Biochemist: The target is cystatin-A5-like from Poecilia, and the chain used here, possibly one domain of the protein, is MGFPGGEHYATKEIQEICDQVKTKVEEMTGRNLEEFKAFVYRELKNSVSTTYQVKVYVGGTEYFHVLIHQTASETGEVKITVEHVEQHHEKDDVIIPVD
The starting binder is an antibody Fv, a heavy and a light chain, with this sequence: VH: QVQLVQSGAEVKKPGSSVKVSCKASGGTFSGRSIGWVRQAPGQGLEWVGSVYRRAEFINYARKFQGRVTITADKSSNIAYMELTSLRFEDTAVYYCARIKRGARTKENRNPAPIMDVWGQGTTVTVSS VL: QSALTQPPSASGSPGQSVTISCTGTYNNIRNYGFVSWYQQHAGKVPKLMIFEVSKRPSGVPDRFSGSKSGNTASLTVSGLQAEDEADYYCSSIDYDTWLWVFGGGTKLTVL

This is the structural model for those sequences.
Amino acid sequence: MGFPGGEHYATKEIQEICDQVKTKVEEMTGRNLEEFKAFVYRELKNSVSTTYQVKVYVGGTEYFHVLIHQTASETGEVKITVEHVEQHHEKDDVIIPVD
Amino acid sequence: QVQLVQSGAEVKKPGSSVKVSCKASGGTFSGRSIGWVRQAPGQGLEWVGSVYRRAEFINYARKFQGRVTITADKSSNIAYMELTSLRFEDTAVYYCARIKRGARTKENRNPAPIMDVWGQGTTVTVSS
Amino acid sequence: QSALTQPPSASGSPGQSVTISCTGTYNNIRNYGFVSWYQQHAGKVPKLMIFEVSKRPSGVPDRFSGSKSGNTASLTVSGLQAEDEADYYCSSIDYDTWLWVFGGGTKLTVL
């Protein structure tokens, strides 16, 4: 299962992942974020990792596109990291897999 | 300045596999995205699949799902496309192309991805 | 997720203008500016001529222009020259599925 899905509305699980990385996103952007609410996402899964591309509401009319990697270790421990953040998006900006 | 140089022509039997390489000349494209597009004789362009390096995801056209594998070495300027269970209708020129976005600006906050640099193509002939 | 429809051929005389259409769907033409146009001379690799509906890469002459209306994108080639004789392909990306699509191609003949 290595194919990308479309954009899906965020679930409770996706919001929980976003909550875990909020502080890292604030560090990467220099922002203090009162709002950090997942709106839509795309995902790619394989046997040991998942990549999430999340459109996150951050207040006003602004959304971030946050690229999140979730990897399982040999012991089953889950590690979540932020690869990239794009600031200054609007609600209808499509999530683009970027370089 | 960047050029994409593909591996040489292949002649394959039905049911076998082919793996085509695509190397950036004049630099690296580590962290860059590559699309694969084929063209059967006398036919149009057909997207096969793409790899998006930073997002670490790959997608394929529905008709190729299950038969194609696209990879890129994390440290390299080489991408690969492997097509299995070859059929006569897989005879085509296979192109790689760099997928790129322009810089984000206030006037264009979500630039479209484009295929701006194309390899020379690799002819794959499926013949008994 | 749908094919882009182009006329199979188009023609014009030197100095005239020709418009090639590319019809798709809400998800791949109307909603977003992902439309590109590629020129391919016989036996050559495709060359990007237009991106984001109407933008030209450096080195592409301004007699090549693009637009869209509704679900239809258009490439216009004005001041036709003999070297414009080629196949032209539109492309886009389905916003929902993130699948790239190409049109079937249009053979432009310069009479």
Where does it sit?

Structural biologist: Residues are numbered sequentially along each chain. The heavy chain covers most of the site. Its Arg101, Arg104 and Arg109 face the target's acidic Glu86, Glu90 and Asp93, while Arg54 lies by target His84 and Asp99. Heavy Phe57 and light Trp98 rest on a greasier patch with target Leu44, Ile96 and Pro97. All of this, structures and binding effects alike, is computed, not measured in a laboratory.

Biochemist: Rate heavy p.Arg104Tyr with heavy p.Pro111Ser as a modification to the binder's predicted binding.

Structural biologist: Harmful, most likely, so the reference stays. Arg104 forms a salt bridge with target Glu86 and hydrogen-bonds to His89 and the backbone of Gln87. Tyr104 keeps the Gln87 bond and still packs on Glu86 and His89, but the salt bridge goes, probably because tyrosine has no positive charge. Residue 111 grazes Ile96 either way. Heavy Arg54 also loses its contacts with Glu83 and His84.

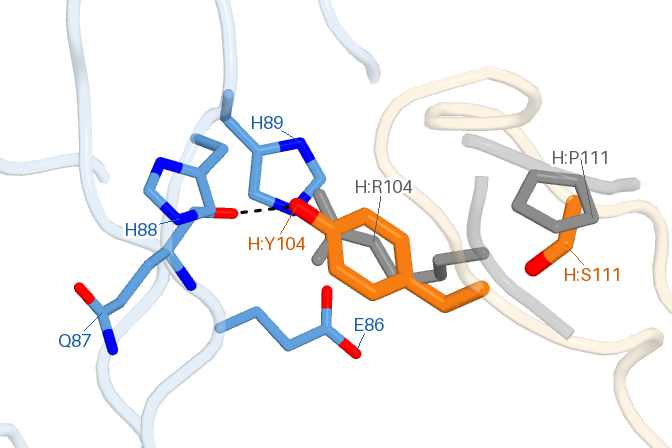
Heavy p.Arg104Tyr and p.Pro111Ser near target Glu86, Gln87, His88 and His89, with the old side chains gray, the new ones orange and the target's residues blue. In every panel, a dashed line is a polar contact in that particular model; a bond that most other predictions lack is treated as absent in the text.

Biochemist: Does the pair heavy p.Asn110Tyr and heavy p.Pro111Gly reduce predicted binding to the target?

Structural biologist: Yes, it is expected to reduce it greatly, and the reference is unchanged. Asn110 packs on target His89 and Ile96, and its side chain hydrogen-bonds to the backbone of Val94. Tyr110 has only packing on Asp93. The larger aromatic ring perhaps cannot fit where asparagine does. Gly111 loses a marginal touch on Ile96, and Arg54 again lets go of Glu83 and His84.

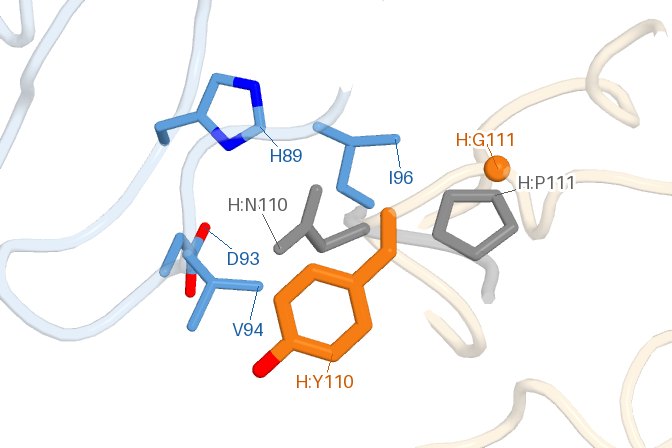
Heavy p.Asn110Tyr and p.Pro111Gly, with target His89, Asp93, Val94 and Ile96.

Biochemist: Next come heavy p.Arg109Lys and heavy p.Asn110Met. Compared with the reference, has this variant improved predicted binding?

Structural biologist: No, binding is predicted to decline, so neither mutation is kept. Arg109 bridges both Glu90 and Asp93 on the target; Lys109 holds only Glu90. Met110 packs on Asp93 and Val94 but gives up the hydrogen bond to Val94's backbone, plausibly because its side chain is nonpolar. Heavy Pro113 also comes off Ile96. The two mutations cannot be separated here.

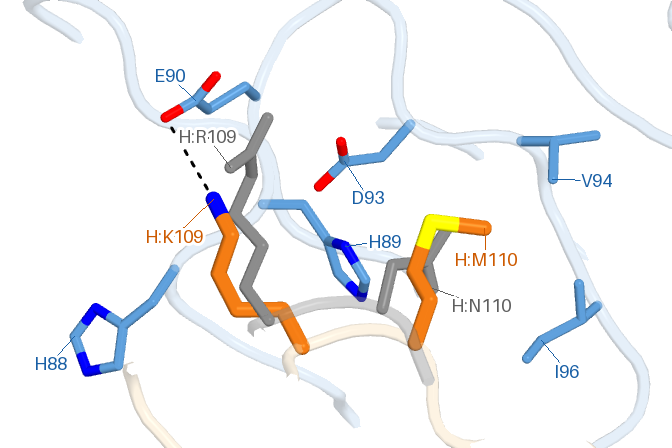
Heavy p.Arg109Lys and p.Asn110Met, with target His88, His89, Glu90, Asp93, Val94 and Ile96.

Biochemist: Could you tell me whether heavy p.Tyr52Phe plus heavy p.Phe57Trp improves the predicted affinity?

Structural biologist: No, affinity is predicted to hold steady, and the reference remains. Phe52 packs on target Pro97, which Tyr52 only grazes. Trp57 keeps Leu44 and Pro97 but exchanges Pro4 for Gly5. Around them, Arg54 and Arg101 redistribute their contacts between Val98 and Asp99. One aromatic replaces another at both positions, which may be why so little changes.

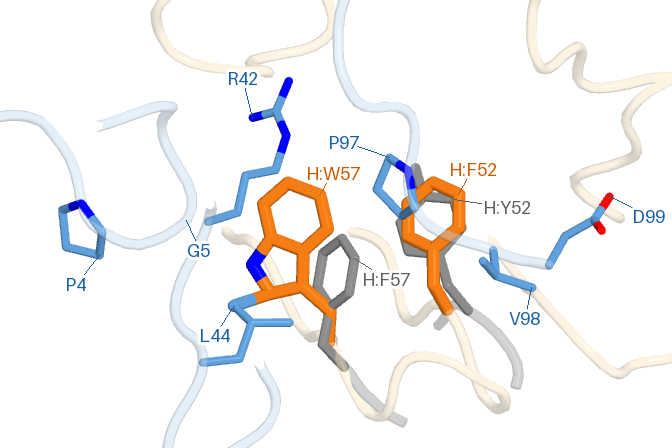
Heavy p.Tyr52Phe and p.Phe57Trp, with target Pro4, Gly5, Arg42, Leu44, Pro97, Val98 and Asp99.

Biochemist: Rate heavy p.Phe57His together with heavy p.Asn59Leu for predicted binding.

Structural biologist: Neutral, most likely; the reference carries on. His57 keeps target Leu44 but drops Pro4 and Pro97. Leu59 now packs on Pro4, where Asn59 has only a slight touch, and light Trp98 picks up Leu44 and Gln53. Leucine's greasy contact with Pro4 may offset what residue 57 gives up.

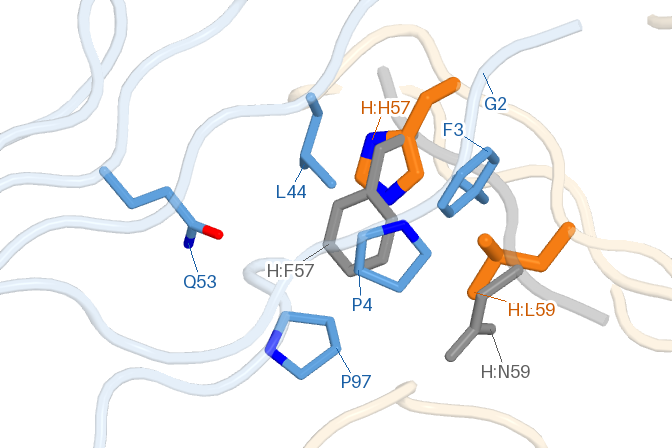
Heavy p.Phe57His and p.Asn59Leu, with target Gly2, Phe3, Pro4, Leu44, Gln53 and Pro97.

Biochemist: Now one mutation on each chain, heavy p.Glu56His and light p.Asp96Met. Does the pair reduce predicted binding?

Structural biologist: No, it is predicted to increase it, and this variant becomes the reference. Glu56 packs on target His69. His56 does too, while also packing on Glu83 and bonding Asn46 through its backbone. Removing an acid close to Glu83 probably eases repulsion. Light Met96 adds only a faint touch on Pro4, and light Tyr95 loses Val94. Nothing here isolates either mutation's share.

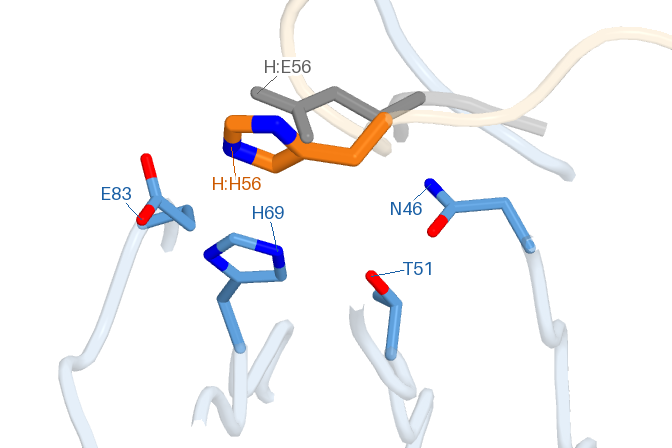
Heavy p.Glu56His, with target Asn46, Thr51, His69 and Glu83.

Biochemist: On that new reference, heavy p.Ala55Thr and heavy p.Phe57Met are made. Has predicted binding improved?

Structural biologist: Yes, binding is predicted to improve, and both mutations are carried forward. Ala55 packs on target Leu67. Thr55 does so as well, adds Pro97, and its side chain hydrogen-bonds to the backbones of Pro97 and Asp99. That is likely the hydroxyl at work, since alanine has none. Met57 keeps Pro4 and Leu44 and reaches Val98. Arg54 gains backbone bonds to His69 and Asp99, whereas Asn110 loses His89 and Pro113 loses Ile96.

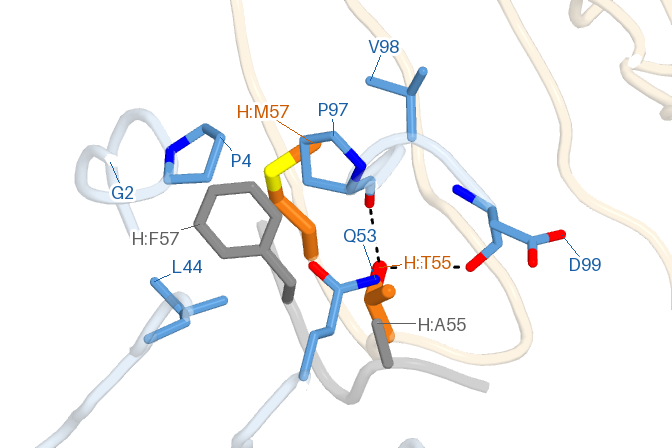
Heavy p.Ala55Thr and p.Phe57Met, with target Gly2, Pro4, Leu44, Gln53, Pro97, Val98 and Asp99.

Biochemist: Turning to the light chain, do p.Tyr32Leu and p.Tyr95Phe improve the predicted affinity?

Structural biologist: Yes, affinity is predicted to improve, and this variant is the reference from here on. Both tyrosines start near target Val94: Tyr32 packs on it, and Leu32 only skims it. Phe95 moves to Pro4 and pairs backbone to backbone with Gly5. Without a hydroxyl, phenylalanine may suit nonpolar Pro4 better. Heavy Arg109 also gains packing on His89 and Asp93.

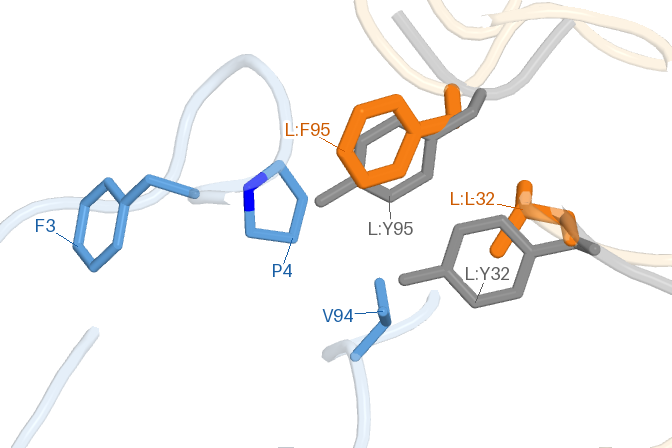
Light p.Tyr32Leu and p.Tyr95Phe, with target Phe3, Pro4 and Val94.

Biochemist: How would you rate heavy p.Tyr52Phe with heavy p.Arg109Thr for predicted binding?

Structural biologist: Harmful, most likely, and by a wide margin, so the reference stands. Phe52 packs on target Val98 and Asp99 just as Tyr52 does. Arg109 has salt bridges to Glu90 and Asp93; Thr109 is left with hydrogen bonds to His89 and Asp93. Threonine is short and uncharged, which probably matters between two acids. Light Phe95 also loses Pro4 and Gly5.

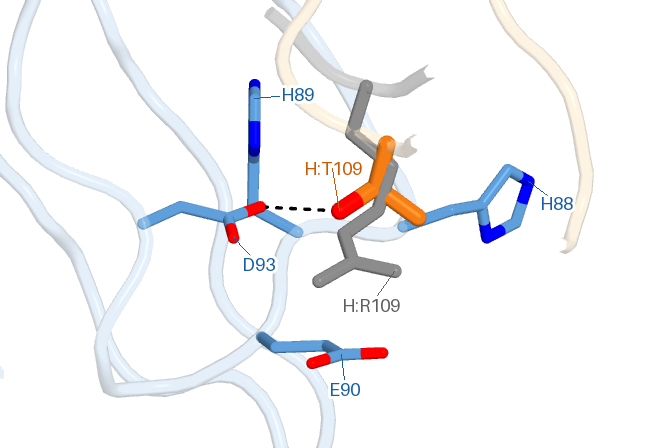
Heavy p.Arg109Thr, with target His88, His89, Glu90 and Asp93.

Biochemist: Does heavy p.Ser33Phe with heavy p.Tyr52Phe reduce predicted binding?

Structural biologist: Yes, a large reduction is predicted, and the reference is retained. Ser33 just brushes target Asp99, whereas Phe33 packs on it. Residue 52 keeps its contacts. Yet Arg54 loses its salt bridge and backbone pairing with Asp99, and Thr55 loses its backbone pairing there too. The bulky ring may crowd this spot; new packing by Met57 and Arg62 does not make up for it.

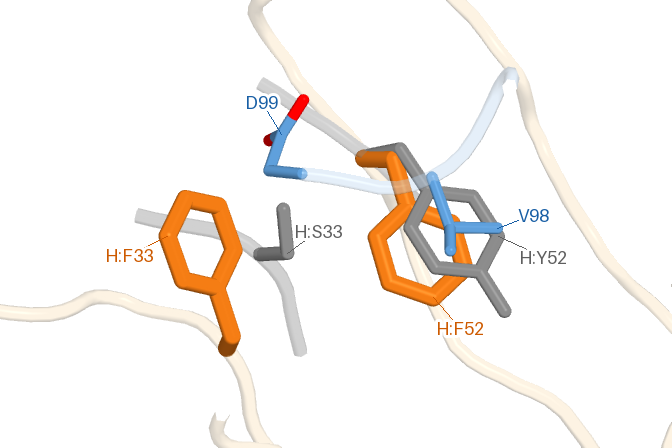
Heavy p.Ser33Phe and p.Tyr52Phe, with target Val98 and Asp99.

Biochemist: With heavy p.Ser33Gly and heavy p.Tyr52Arg instead, is predicted binding better than the reference's?

Structural biologist: No, it is predicted to fall sharply, and the mutations are dropped. The binder shifts on the target. Gly33 touches nothing steadily, and Arg52 keeps Asp99 but not Val98. Arg54 loses its bonds to His69 and His84 and its backbone pairing with Asp99. One more positive charge so near Arg54 may be unwelcome, though the shift blurs any single cause.

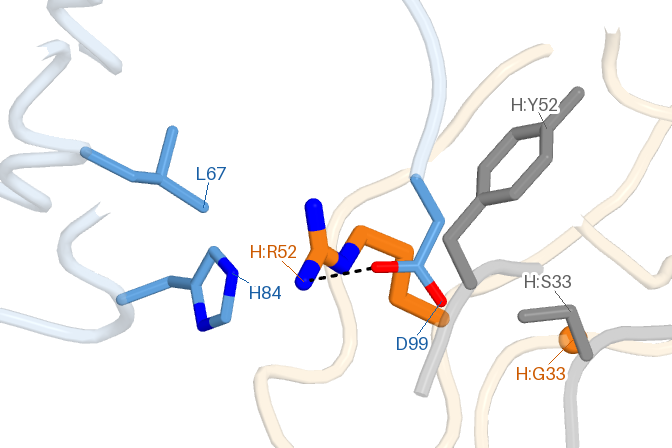
Heavy p.Ser33Gly and p.Tyr52Arg, with the old binder laid onto the new pose and target Leu67, His84 and Asp99 drawn.

Biochemist: And does heavy p.Ser33Gly with heavy p.Arg101Val improve the predicted affinity?

Structural biologist: No, affinity is predicted to drop a long way, leaving the reference in place. Arg101 bridges target Glu86 and Asp99 and packs on Ile96. Val101 retains only packing on Asp99, and an uncharged side chain cannot replace those bridges, a likely part of the loss. On the light chain, Phe95 leaves Pro4 and Gly5, and Met96 leaves Gly5.

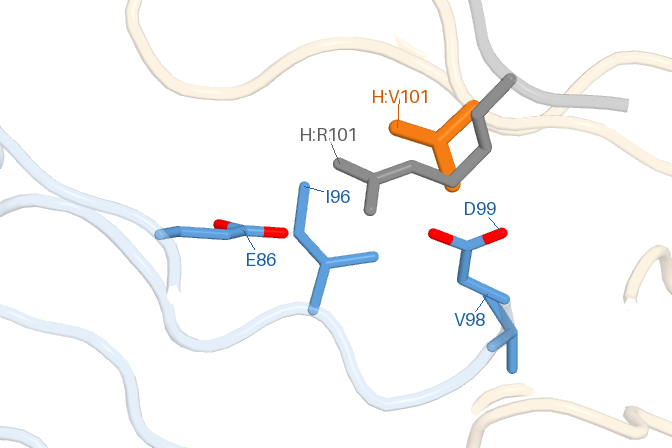
Heavy p.Arg101Val, with target Glu86, Ile96, Val98 and Asp99.

Biochemist: Rate heavy p.Tyr52Arg paired with light p.Leu32Phe for predicted binding.

Structural biologist: Harmful, most likely, and strongly so; the reference does not change. The binder shifts here as well. Arg52 gains a salt bridge with target Glu83 but leaves Val98 and Asp99, and light Phe32 packs on Val94. Meanwhile Arg54 loses its packing and backbone pairing with Asp99, and its backbone bond to His69. The new bridge apparently does not repay those losses.

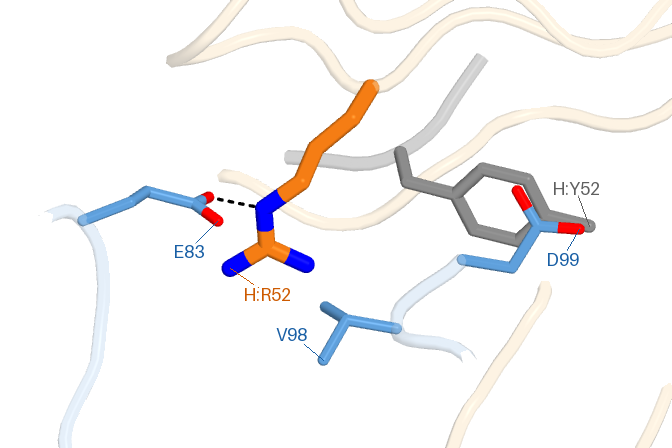
Heavy p.Tyr52Arg, with the old binder laid onto the new pose and target Glu83, Val98 and Asp99 drawn.

Biochemist: Does heavy p.His56Asn with heavy p.Arg109Trp reduce predicted binding?

Structural biologist: Yes, a severe reduction is predicted, and the reference holds. The model cannot place this variant reliably, so no new contacts can be read. In the reference, His56 packs on target His69, and Arg109 bridges Glu90 and Asp93. Tryptophan's lack of charge beside those acids may contribute, but the contacts cannot settle it.

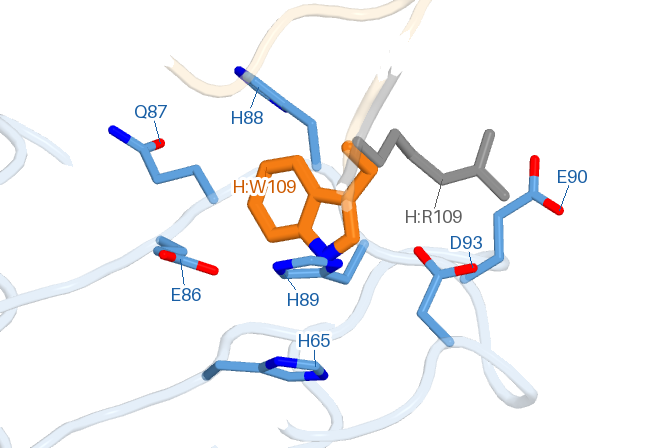
Heavy p.Arg109Trp, with the variant laid onto the reference's pose and target His65, Glu86, Gln87, His88, His89, Glu90 and Asp93 drawn.

Biochemist: Two light-chain mutations next, p.Phe95Tyr and p.Trp98Phe. Is predicted binding improved over the reference?

Structural biologist: No, a decline is predicted, so both are set aside. Phe95 packs on target Pro4 and pairs with Gly5's backbone; Tyr95 makes no lasting contact. Phe98 still packs on Arg42, Ile96 and Pro97 but loses Val94, Val98 and the side-chain hydrogen bond to Gly5's backbone. Phenylalanine has no polar group to form that bond, a probable factor.

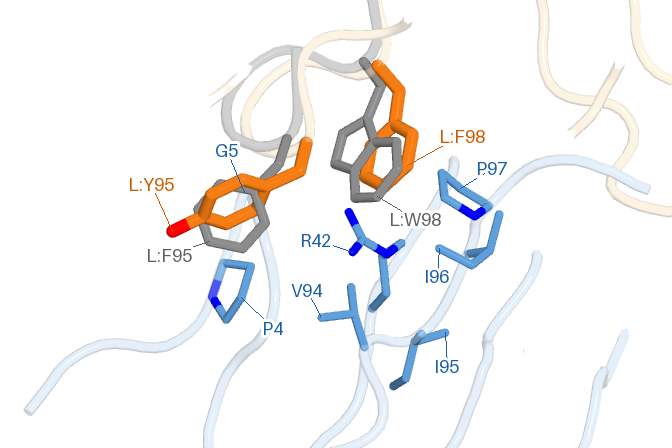
Light p.Phe95Tyr and p.Trp98Phe, with target Pro4, Gly5, Arg42, Val94, Ile95, Ile96 and Pro97.

Biochemist: Would heavy p.Arg109Ser along with light p.Phe34Asn improve the predicted affinity?

Structural biologist: No, affinity is predicted to drop, and the reference is kept. Ser109 merely skims target His89 and Asp93, losing both salt bridges. Light Phe34 packs on Ile96, while Asn34 finds no steady contact. A small uncharged residue among acids and a polar one against isoleucine both look like poor matches, but their effects are not separated.

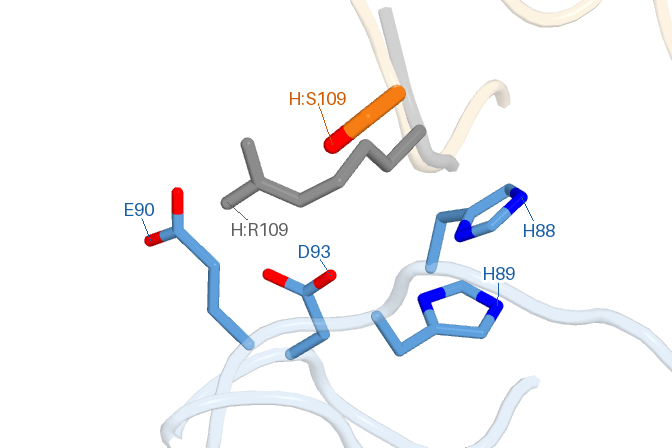
Heavy p.Arg109Ser, with target His88, His89, Glu90 and Asp93.

Biochemist: Which design ends up as the best?

Structural biologist: The variant that brought in light p.Tyr32Leu and p.Tyr95Phe, on top of the heavy 55, 56 and 57 and light 96 mutations. It is predicted to bind far better than the start. Its sequence is VH: QVQLVQSGAEVKKPGSSVKVSCKASGGTFSGRSIGWVRQAPGQGLEWVGSVYRRTHMINYARKFQGRVTITADKSSNIAYMELTSLRFEDTAVYYCARIKRGARTKENRNPAPIMDVWGQGTTVTVSS VL: QSALTQPPSASGSPGQSVTISCTGTYNNIRNLGFVSWYQQHAGKVPKLMIFEVSKRPSGVPDRFSGSKSGNTASLTVSGLQAEDEADYYCSSIDFMTWLWVFGGGTKLTVL

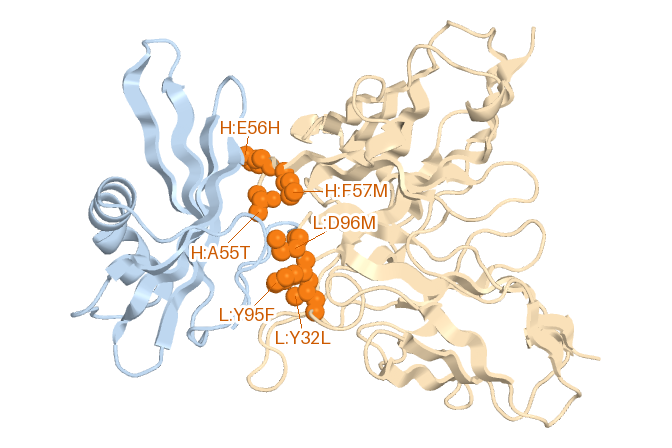
The whole final complex, with the target pale blue, the binder pale orange and the side chains that differ from the start as orange spheres.

Biochemist: So what does this target want from a binder?

Structural biologist: The predictions favor positive charge against its acids. Heavy Arg109 faces Glu90 and Asp93, and lysine, threonine, tryptophan and serine all appear in weaker variants. Arg101 and Arg104 meet Glu86, and replacing either with an uncharged residue goes with a loss. Each swap had a partner, so the blame stays shared.

Heavy Asn110 seems to need a compact polar side chain that can bond Val94's backbone; tyrosine and methionine both lose that bond. Near Asp99, the predictions favor Arg54 left undisturbed, Thr55 beside it, a small Ser33, and an aromatic rather than arginine at 52. Phenylalanine at 52 keeps the contacts, though its variants never beat the reference.

Heavy 57 is forgiving: tryptophan and histidine come out level, and methionine arrives in a gain shared with Thr55. His56 looks better than an acid near Glu83, though light Met96 came with it. On the light chain, Phe34, Phe95 and Trp98 suit the greasy surface around Pro4, Ile96 and Pro97, while residue 32 needs little contact.

What to avoid, then, is uncharged residues facing the acids, extra bulk or charge crowding Asp99, and polar swaps on the greasy patch.